Side-chain changes in a minibinder for a DUF1934 protein

The starting design was a minibinder of 91 residues in three helices, lying against the strands and loops of a DUF1934 domain-containing protein from Bhargavaea. Structures and outcomes alike were computed, so every statement about binding is a prediction and none is a measurement.

Target sequence: MNGGIQMNIPEEGRAVSIRLVTTVRQPGEKPFRNFIRAEGQLIEKAGKTYLSFKETADGQEIRTMVRLGHEEGLIMRNGDVSMRLPLVPGERREGRYGNGSMDLPLTVKTDSVRYEPGSQGRFAAAYDLLSGSETVGTYDVEFIYSEGKA

Starting binder sequence: MSEEQQKEMIERAERLRKRRSKDLKEIMKDDEDFDEETRKKLRELLRFVISLMILLMGIRPNSKEDREKKQDIMEELQFMYNEVKKRLKKK

This is the structural model for those sequences.
Amino acid sequence: MNGGIQMNIPEEGRAVSIRLVTTVRQPGEKPFRNFIRAEGQLIEKAGKTYLSFKETADGQEIRTMVRLGHEEGLIMRNGDVSMRLPLVPGERREGRYGNGSMDLPLTVKTDSVRYEPGSQGRFAAAYDLLSGSETVGTYDVEFIYSEGKA
Amino acid sequence: MSEEQQKEMIERAERLRKRRSKDLKEIMKDDEDFDEETRKKLRELLRFVISLMILLMGIRPNSKEDREKKQDIMEELQFMYNEVKKRLKKK
């Protein structure tokens, strides 16, 4: 066992396998689900827990960081896509979604978040993205992670 | 997402983009007064354009053909977004 601080907050993240399941519902369109598998890290810093992973396709890289919380969360992505979505149930928070040539100011209306920590953990959220008062889409995301082999 | 599923989503986005481009062109033909009914149509159009841009930004095509098609669609959507936003700012 490491020293007390390192036992509670590792200097680097712990390696995890990650599955991301996203369900997208857009007005007038059939719902669809997207599945992503990634390798990443579970990081505890300053009393907060983060899930960090990278996705690489065609030489392009997107880095994702999710702050995992029981009452709220935050999804950030940087790369070809730039995204910052505060997930605070009962509140309408300003979010950002874009790429290198534009930035879409959107409102994030979060219905729920749920965080189940552990060596096999889960973070789920349900939220709407709005432009003004109009719903752009409705999203369910589920991050499932495992330390080592499951 | 499978390559087949990604290709289907790209083709669907192109069909929807073309339809909405027609809607925008029809609105622009009658460019005299932007009454509340026209503004409502523009807000709805903006919502659809944003929805498609977000959808496409979530797709990472593996083939060069699909990447180029996605980029072409995205550029057209960005143009439409700017045009609609510009018109909605006029009061």

The binder's N-terminus and first helix met the target's strand from Phe32 to Phe35. Its second helix laid hydrophobic side chains against the target's Tyr97, Met102, Leu104 and Val136, and its third reached the target's Asp58, Met102 and Leu104. Each step made substitutions in the incumbent, the best design up to that point, and was compared with it.

The first step, leucine 55 to phenylalanine, left the predicted hold on the target tighter. Leu55, in the second helix, had rested against the target's Phe32. The ring kept that contact and also reached the target's Gln26, so it probably filled the space more fully. The binder's Arg12 also gained hydrogen bonds to the target's Gln26 and Lys30 backbone. This design became the incumbent.

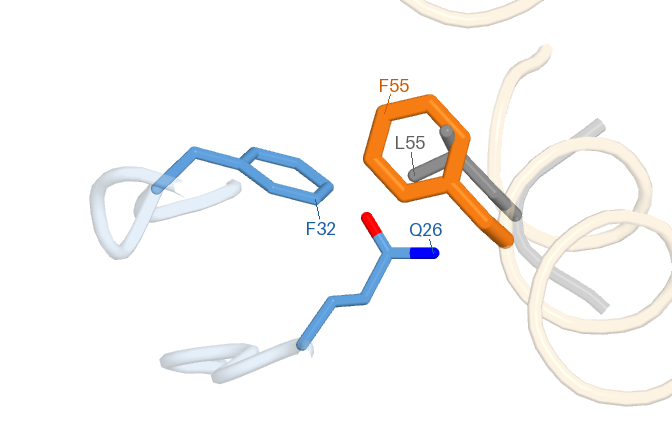
Leucine 55 to phenylalanine beside Gln26 and Phe32, with the old side chain gray, the new one orange and the target's residues blue. Each close-up shows one of several predicted models, with close polar atoms joined by dashes; the description keeps to bonds found in a majority of the models.

For arginine 15 to glutamine, the predicted call was reduced binding. Arg15, in the first helix, had formed a salt bridge with the target's Glu29. Neutral glutamine made no lasting contact, and the new hydrogen bonds of the binder's Arg12 disappeared too. The charge seemed useful beside this acidic loop residue, and arginine stayed.

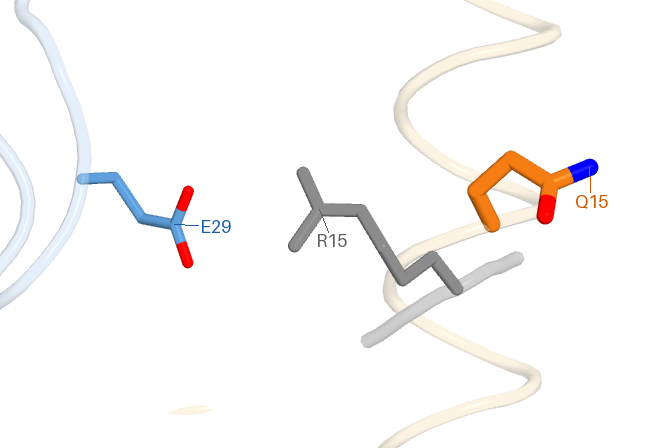
Arginine 15 to glutamine, with the target's Glu29.

There was reason to expect that isoleucine 50 to methionine made binding weaker. Ile50, in the second helix, sat against the target's Val136, and methionine touched both that residue and the target's Ser131. The contacts did not explain the loss, though a flexible chain may fit less snugly than a branched one. Isoleucine was retained.

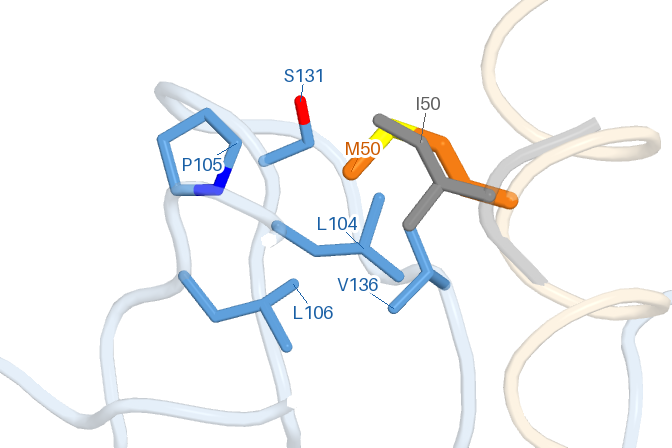
Isoleucine 50 to methionine among the target's Leu104, Ser131 and Val136.

The arginine 47 to alanine variant showed greatly improved binding in the model. Arg47, in the second helix, had lain against the target's Pro27, Glu134 and Thr135, hydrogen bonding to the last through its backbone. Alanine sat against the target's Glu134 and Val136. Meanwhile the binder's Lys40 gained a salt bridge to Glu134, and its Met1 and Gln5 met the target's Ile36 and Asn34, respectively. Removing a bulky side chain apparently let the whole binder seat better, and this became the incumbent.

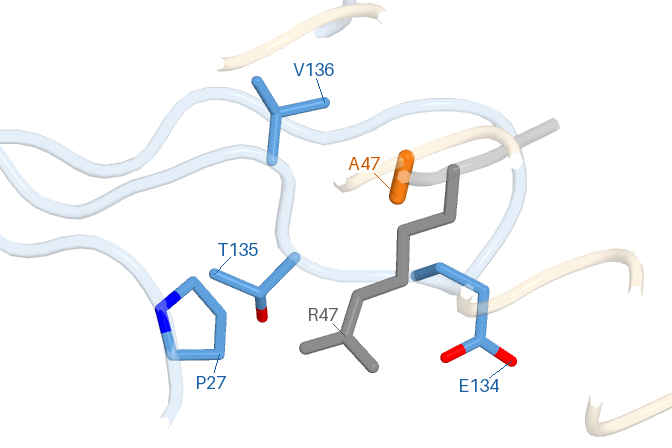
Arginine 47 to alanine, with the target's Pro27, Glu134, Thr135 and Val136.

Lysine 40 to tyrosine, arginine 43 to lysine and serine 51 to threonine together weakened predicted binding sharply. All lay in the second helix. Tyr40 lost the salt bridge to the target's Glu134, and Lys43 only grazed that residue. Thr51 kept serine's hydrogen bond to the target's Val136 backbone but lost the one to its Gln26. Any of these losses could have contributed, and the set was dropped.

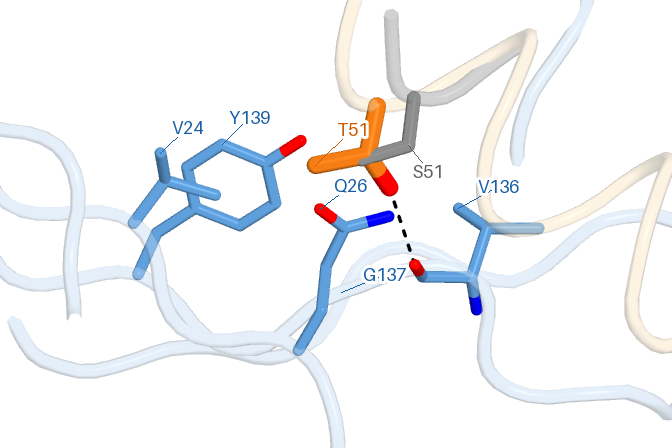
Serine 51 to threonine, near the target's Val24, Gln26 and Val136.

Arginine 12 to lysine, arginine 67 to glutamate and glutamine 78 to leucine left the modelled hold much looser. Lys12 gave up arginine's hydrogen bonds and its contact with the target's Phe32. In the third helix, Glu67 lost the salt bridge to the target's Asp58, whose charge it now shared, and Leu78 lost touch with the target's Met102. The step could not apportion the damage, and none was kept.

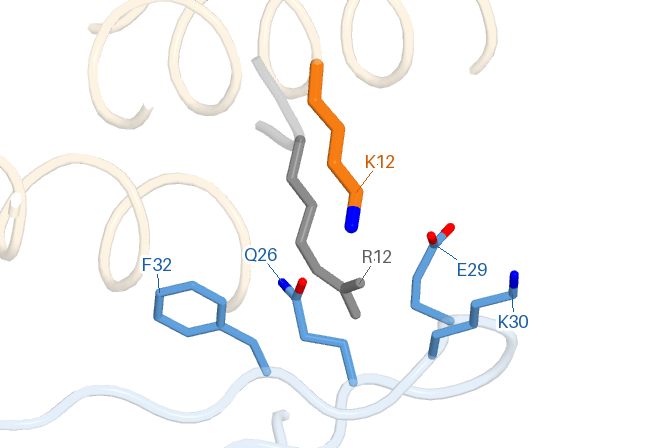
Arginine 12 to lysine, with the target's Gln26, Glu29, Lys30 and Phe32.

For asparagine 62 to threonine, glutamate 65 to lysine and glutamate 83 to lysine, the prediction was essentially no change in binding. The binder's loop residue Asn62 had hydrogen bonded to the backbone of the target's Asp58, a bond that threonine lost at little apparent cost. The other two positions, in the third helix, stayed clear of the target with either charge. The incumbent stood.

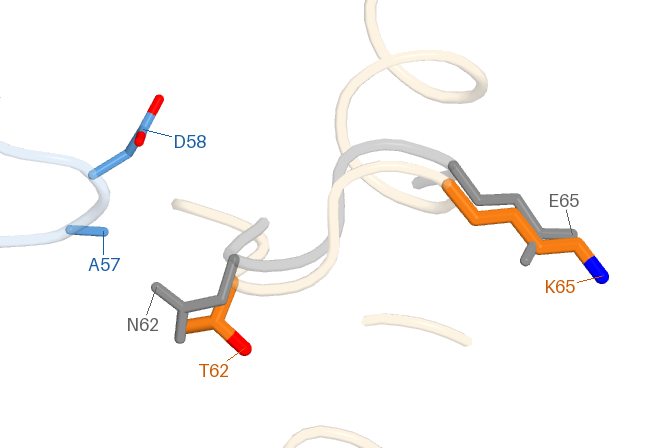
Asparagine 62 to threonine and glutamate 65 to lysine, with the target's Ala57 and Asp58.

Methionine 9 to lysine was expected to make binding weaker. Both side chains lay against the target's Phe32 from the first helix, but with lysine the binder's Gln5 lost contacts with the target's Arg33 and Asn34, and its Met1 left Ile36. A charged tip probably suited this aromatic patch less well, and methionine remained.

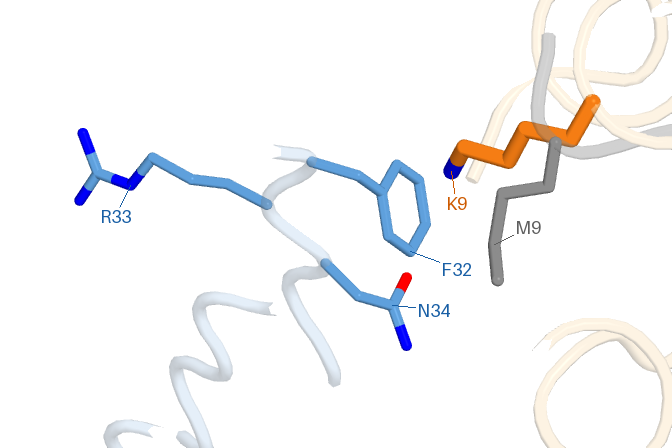
Methionine 9 to lysine beside the target's Phe32, Arg33 and Asn34.

The variant with glutamine 5 to leucine, arginine 12 to lysine and asparagine 62 to threonine showed reduced predicted binding. Gln5, in the first helix, had hydrogen bonded to the backbone of the target's Arg33 and Phe35, which leucine's side chain cannot do. Lys12 traded arginine's contacts for a salt bridge to the target's Glu29, and Thr62 rested against its Asp58. The first-helix changes were the likelier causes, and the variant was set aside.

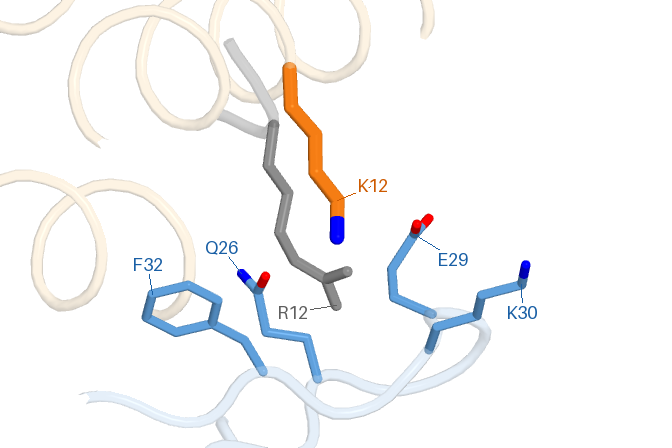
Arginine 12 to lysine near the target's Gln26, Glu29, Lys30 and Phe32.

Methionine 1 to isoleucine left predicted binding about unchanged. Like methionine, isoleucine lay against the target's Asn34 and Ile36, and it added a backbone hydrogen bond with the target's Phe35. Either hydrophobic side chain seemed to serve at the terminus, and the incumbent was kept.

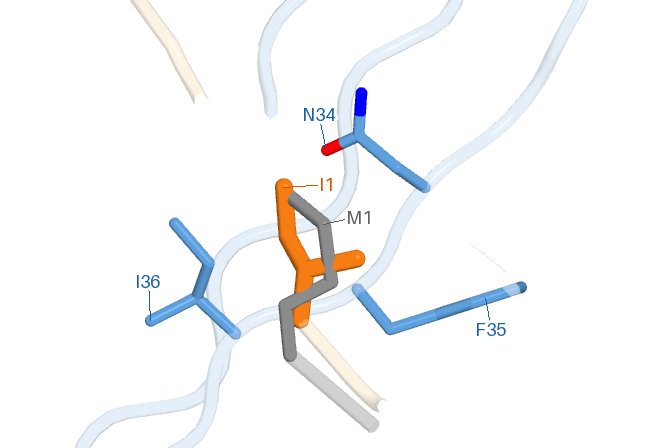
Methionine 1 to isoleucine along the target's Asn34, Phe35 and Ile36.

Arginine 43 to asparagine left the computed hold much as it was. The shorter, neutral side chain still touched the target's Glu134, suggesting that a positive charge was dispensable at this position. The substitution was not carried forward.

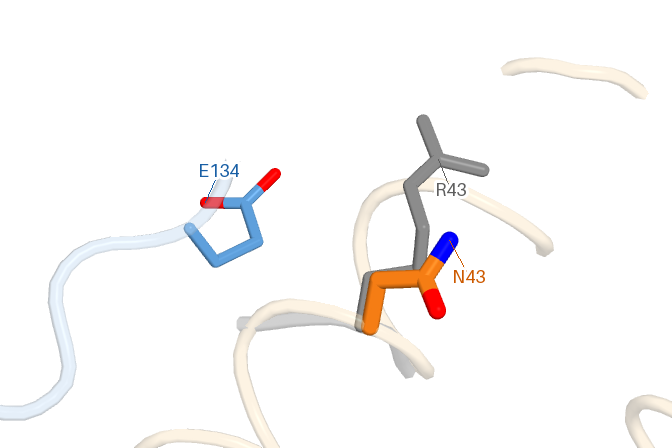
Arginine 43 to asparagine, with the target's Glu134.

For alanine 47 to asparagine, the prediction was greatly reduced binding. Asparagine made hydrogen bonds to the target's Ser131 and Glu134 but lost alanine's contact with its Val136, while the binder's Met1, Gln5 and Glu8 all lost contacts. As with arginine, a larger polar side chain here seemed to cost more in overall fit than its hydrogen bonds repaid. Alanine stayed.

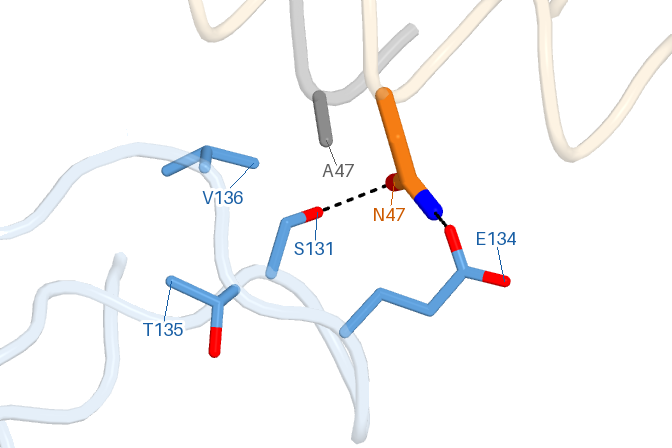
Alanine 47 to asparagine, with the target's Ser131, Glu134, Thr135 and Val136.

There was reason to expect that arginine 12 to glutamine made binding far weaker. Arginine had hydrogen bonded to the target's Gln26 and Lys30 backbone while lying against its Phe32. Glutamine held none of these, presumably for want of reach, and the binder's Met1 and Gln5 lost contacts as well. It was rejected.

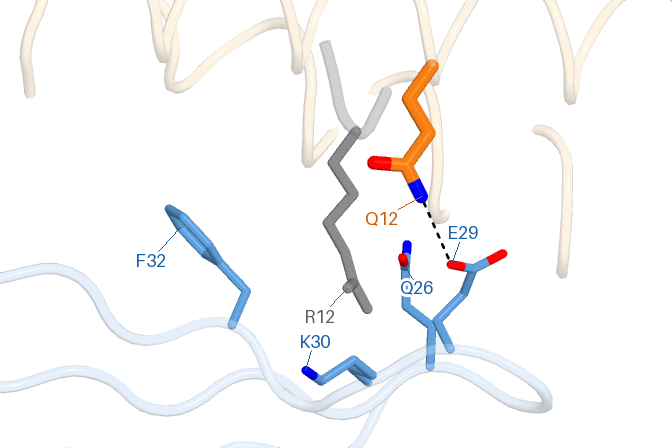
Arginine 12 to glutamine, with the target's Gln26, Glu29, Lys30 and Phe32.

The variant with arginine 67 to lysine, glutamine 78 to glutamate and arginine 87 to glutamate showed improved predicted binding. In the third helix, Lys67 preserved the salt bridge to the target's Asp58 and also nestled against it. Glu78 stayed on the target's Met102 and added a hydrogen bond to its Ser101, a role well suited to a carboxylate. Position 87 touched the target neither before nor after. No single substitution could be credited, and all three entered the incumbent.

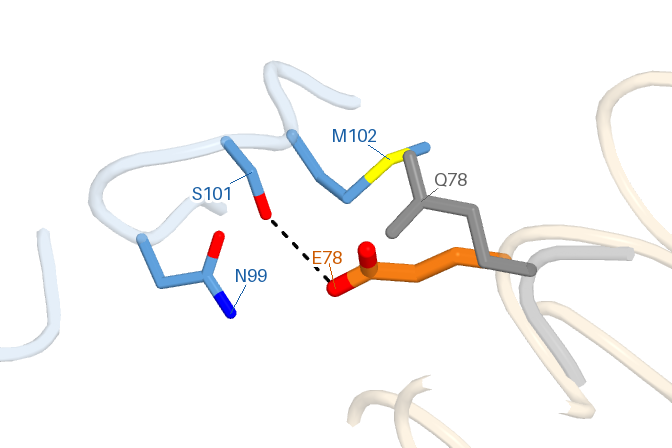
Glutamine 78 to glutamate, with the target's Asn99, Ser101 and Met102.

Glutamine 5 to lysine, glutamate 44 to lysine and arginine 60 to lysine weakened modelled binding. Lys44, in the second helix, turned a like-charge encounter with the target's Glu134 into a salt bridge, and Lys60, in a loop, paired with the target's Asp80. However, the binder's Arg43 lost its own bridge to Glu134, and Lys5 lacked glutamine's contacts with the target's Asn34 and Phe35. The new charge pairs apparently did not compensate, and the incumbent stood.

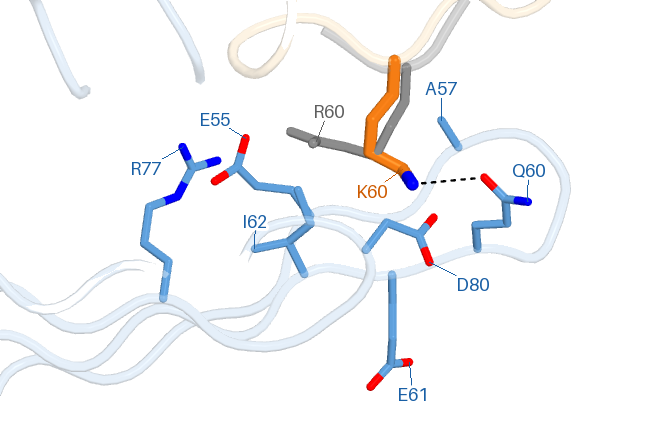
Arginine 60 to lysine, near the target's Ala57, Ile62, Arg77 and Asp80.

Arginine 12 to lysine, on its own, left the predicted hold far looser. Lysine only brushed the target's Lys30 and Phe32, and the binder's N-terminal contacts thinned again. Positive charge alone was therefore not enough. Arginine's flat guanidinium group, able to donate hydrogen bonds in several directions, seemed to be what mattered, and it stayed.

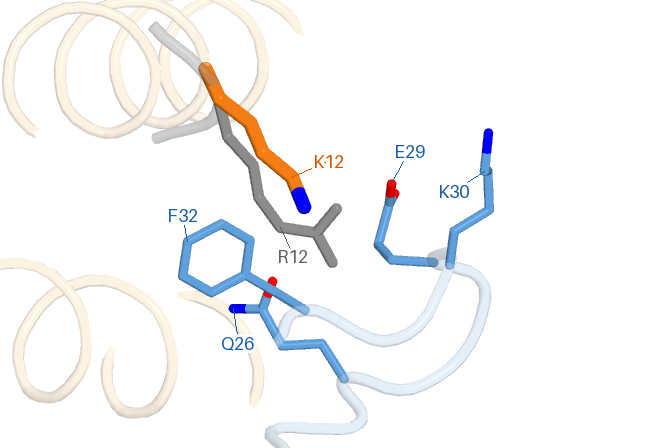
Arginine 12 to lysine among the target's Gln26, Glu29, Lys30 and Phe32.

For arginine 12 to lysine with glutamate 44 to lysine and lysine 86 to glutamate, the predicted call was reduced binding. Lys12 again lacked arginine's hydrogen bonds, Lys44 bridged to the target's Glu134, and position 86, in the third helix, remained out of contact. The loss was milder than with Lys12 alone, perhaps owing to that bridge, but the variant was not kept.

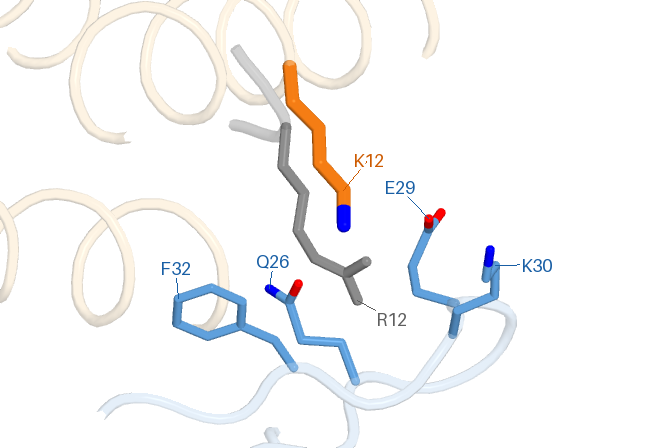
Arginine 12 to lysine, shown with the target's Gln26, Glu29, Lys30 and Phe32.

Aspartate 30 to asparagine was expected to make binding neither stronger nor weaker. This binder loop position made no lasting contact with the target in either form, which probably explained the indifference. The incumbent remained.

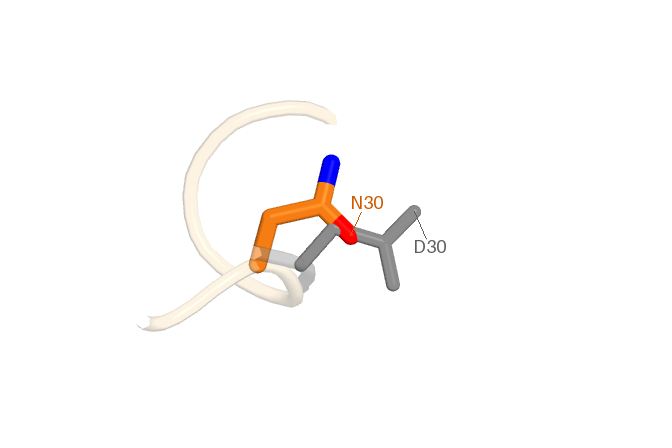
Aspartate 30 to asparagine, with no target residue close enough to be drawn.

The best design overall thus carried Ala47, Phe55, Lys67, Glu78 and Glu87. It had a confidently modelled interface and was predicted to bind far better than the starting design.

Final binder sequence: MSEEQQKEMIERAERLRKRRSKDLKEIMKDDEDFDEETRKKLRELLAFVISLMIFLMGIRPNSKEDKEKKQDIMEELEFMYNEVKKELKKK

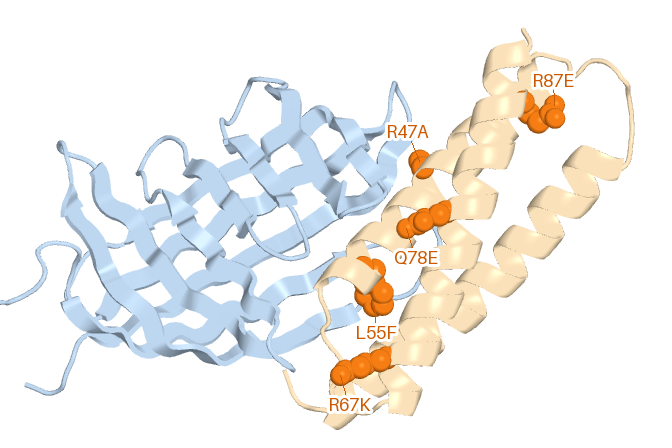
The final complex, with the target pale blue, the binder pale orange and the side chains that differ from the start as orange spheres.

For this target, the predictions favor covering its Phe32 with hydrophobic side chains, methionine at binder position 9 and phenylalanine at 55. They favor arginine specifically at 12, tying together the target's Gln26, Lys30 and Phe32, and arginine at 15 near its Glu29. Beside the target's Val136, they favor a small alanine at 47 and isoleucine at 50. Evidence from combined substitutions, which is less certain, points to glutamine at 5, lysine at 40, serine at 51, a positive charge at 67 facing the target's Asp58, and glutamate at 78 facing its Ser101.

The predictions argue against larger polar residues at 47, lysine at 9, methionine at 50, and lysine or glutamine at 12, while positions 1, 30 and 43 tolerated the replacements tried. Above all, they favor a binder that seats well along its whole length, since a new hydrogen bond or salt bridge often came with the loss of contacts elsewhere.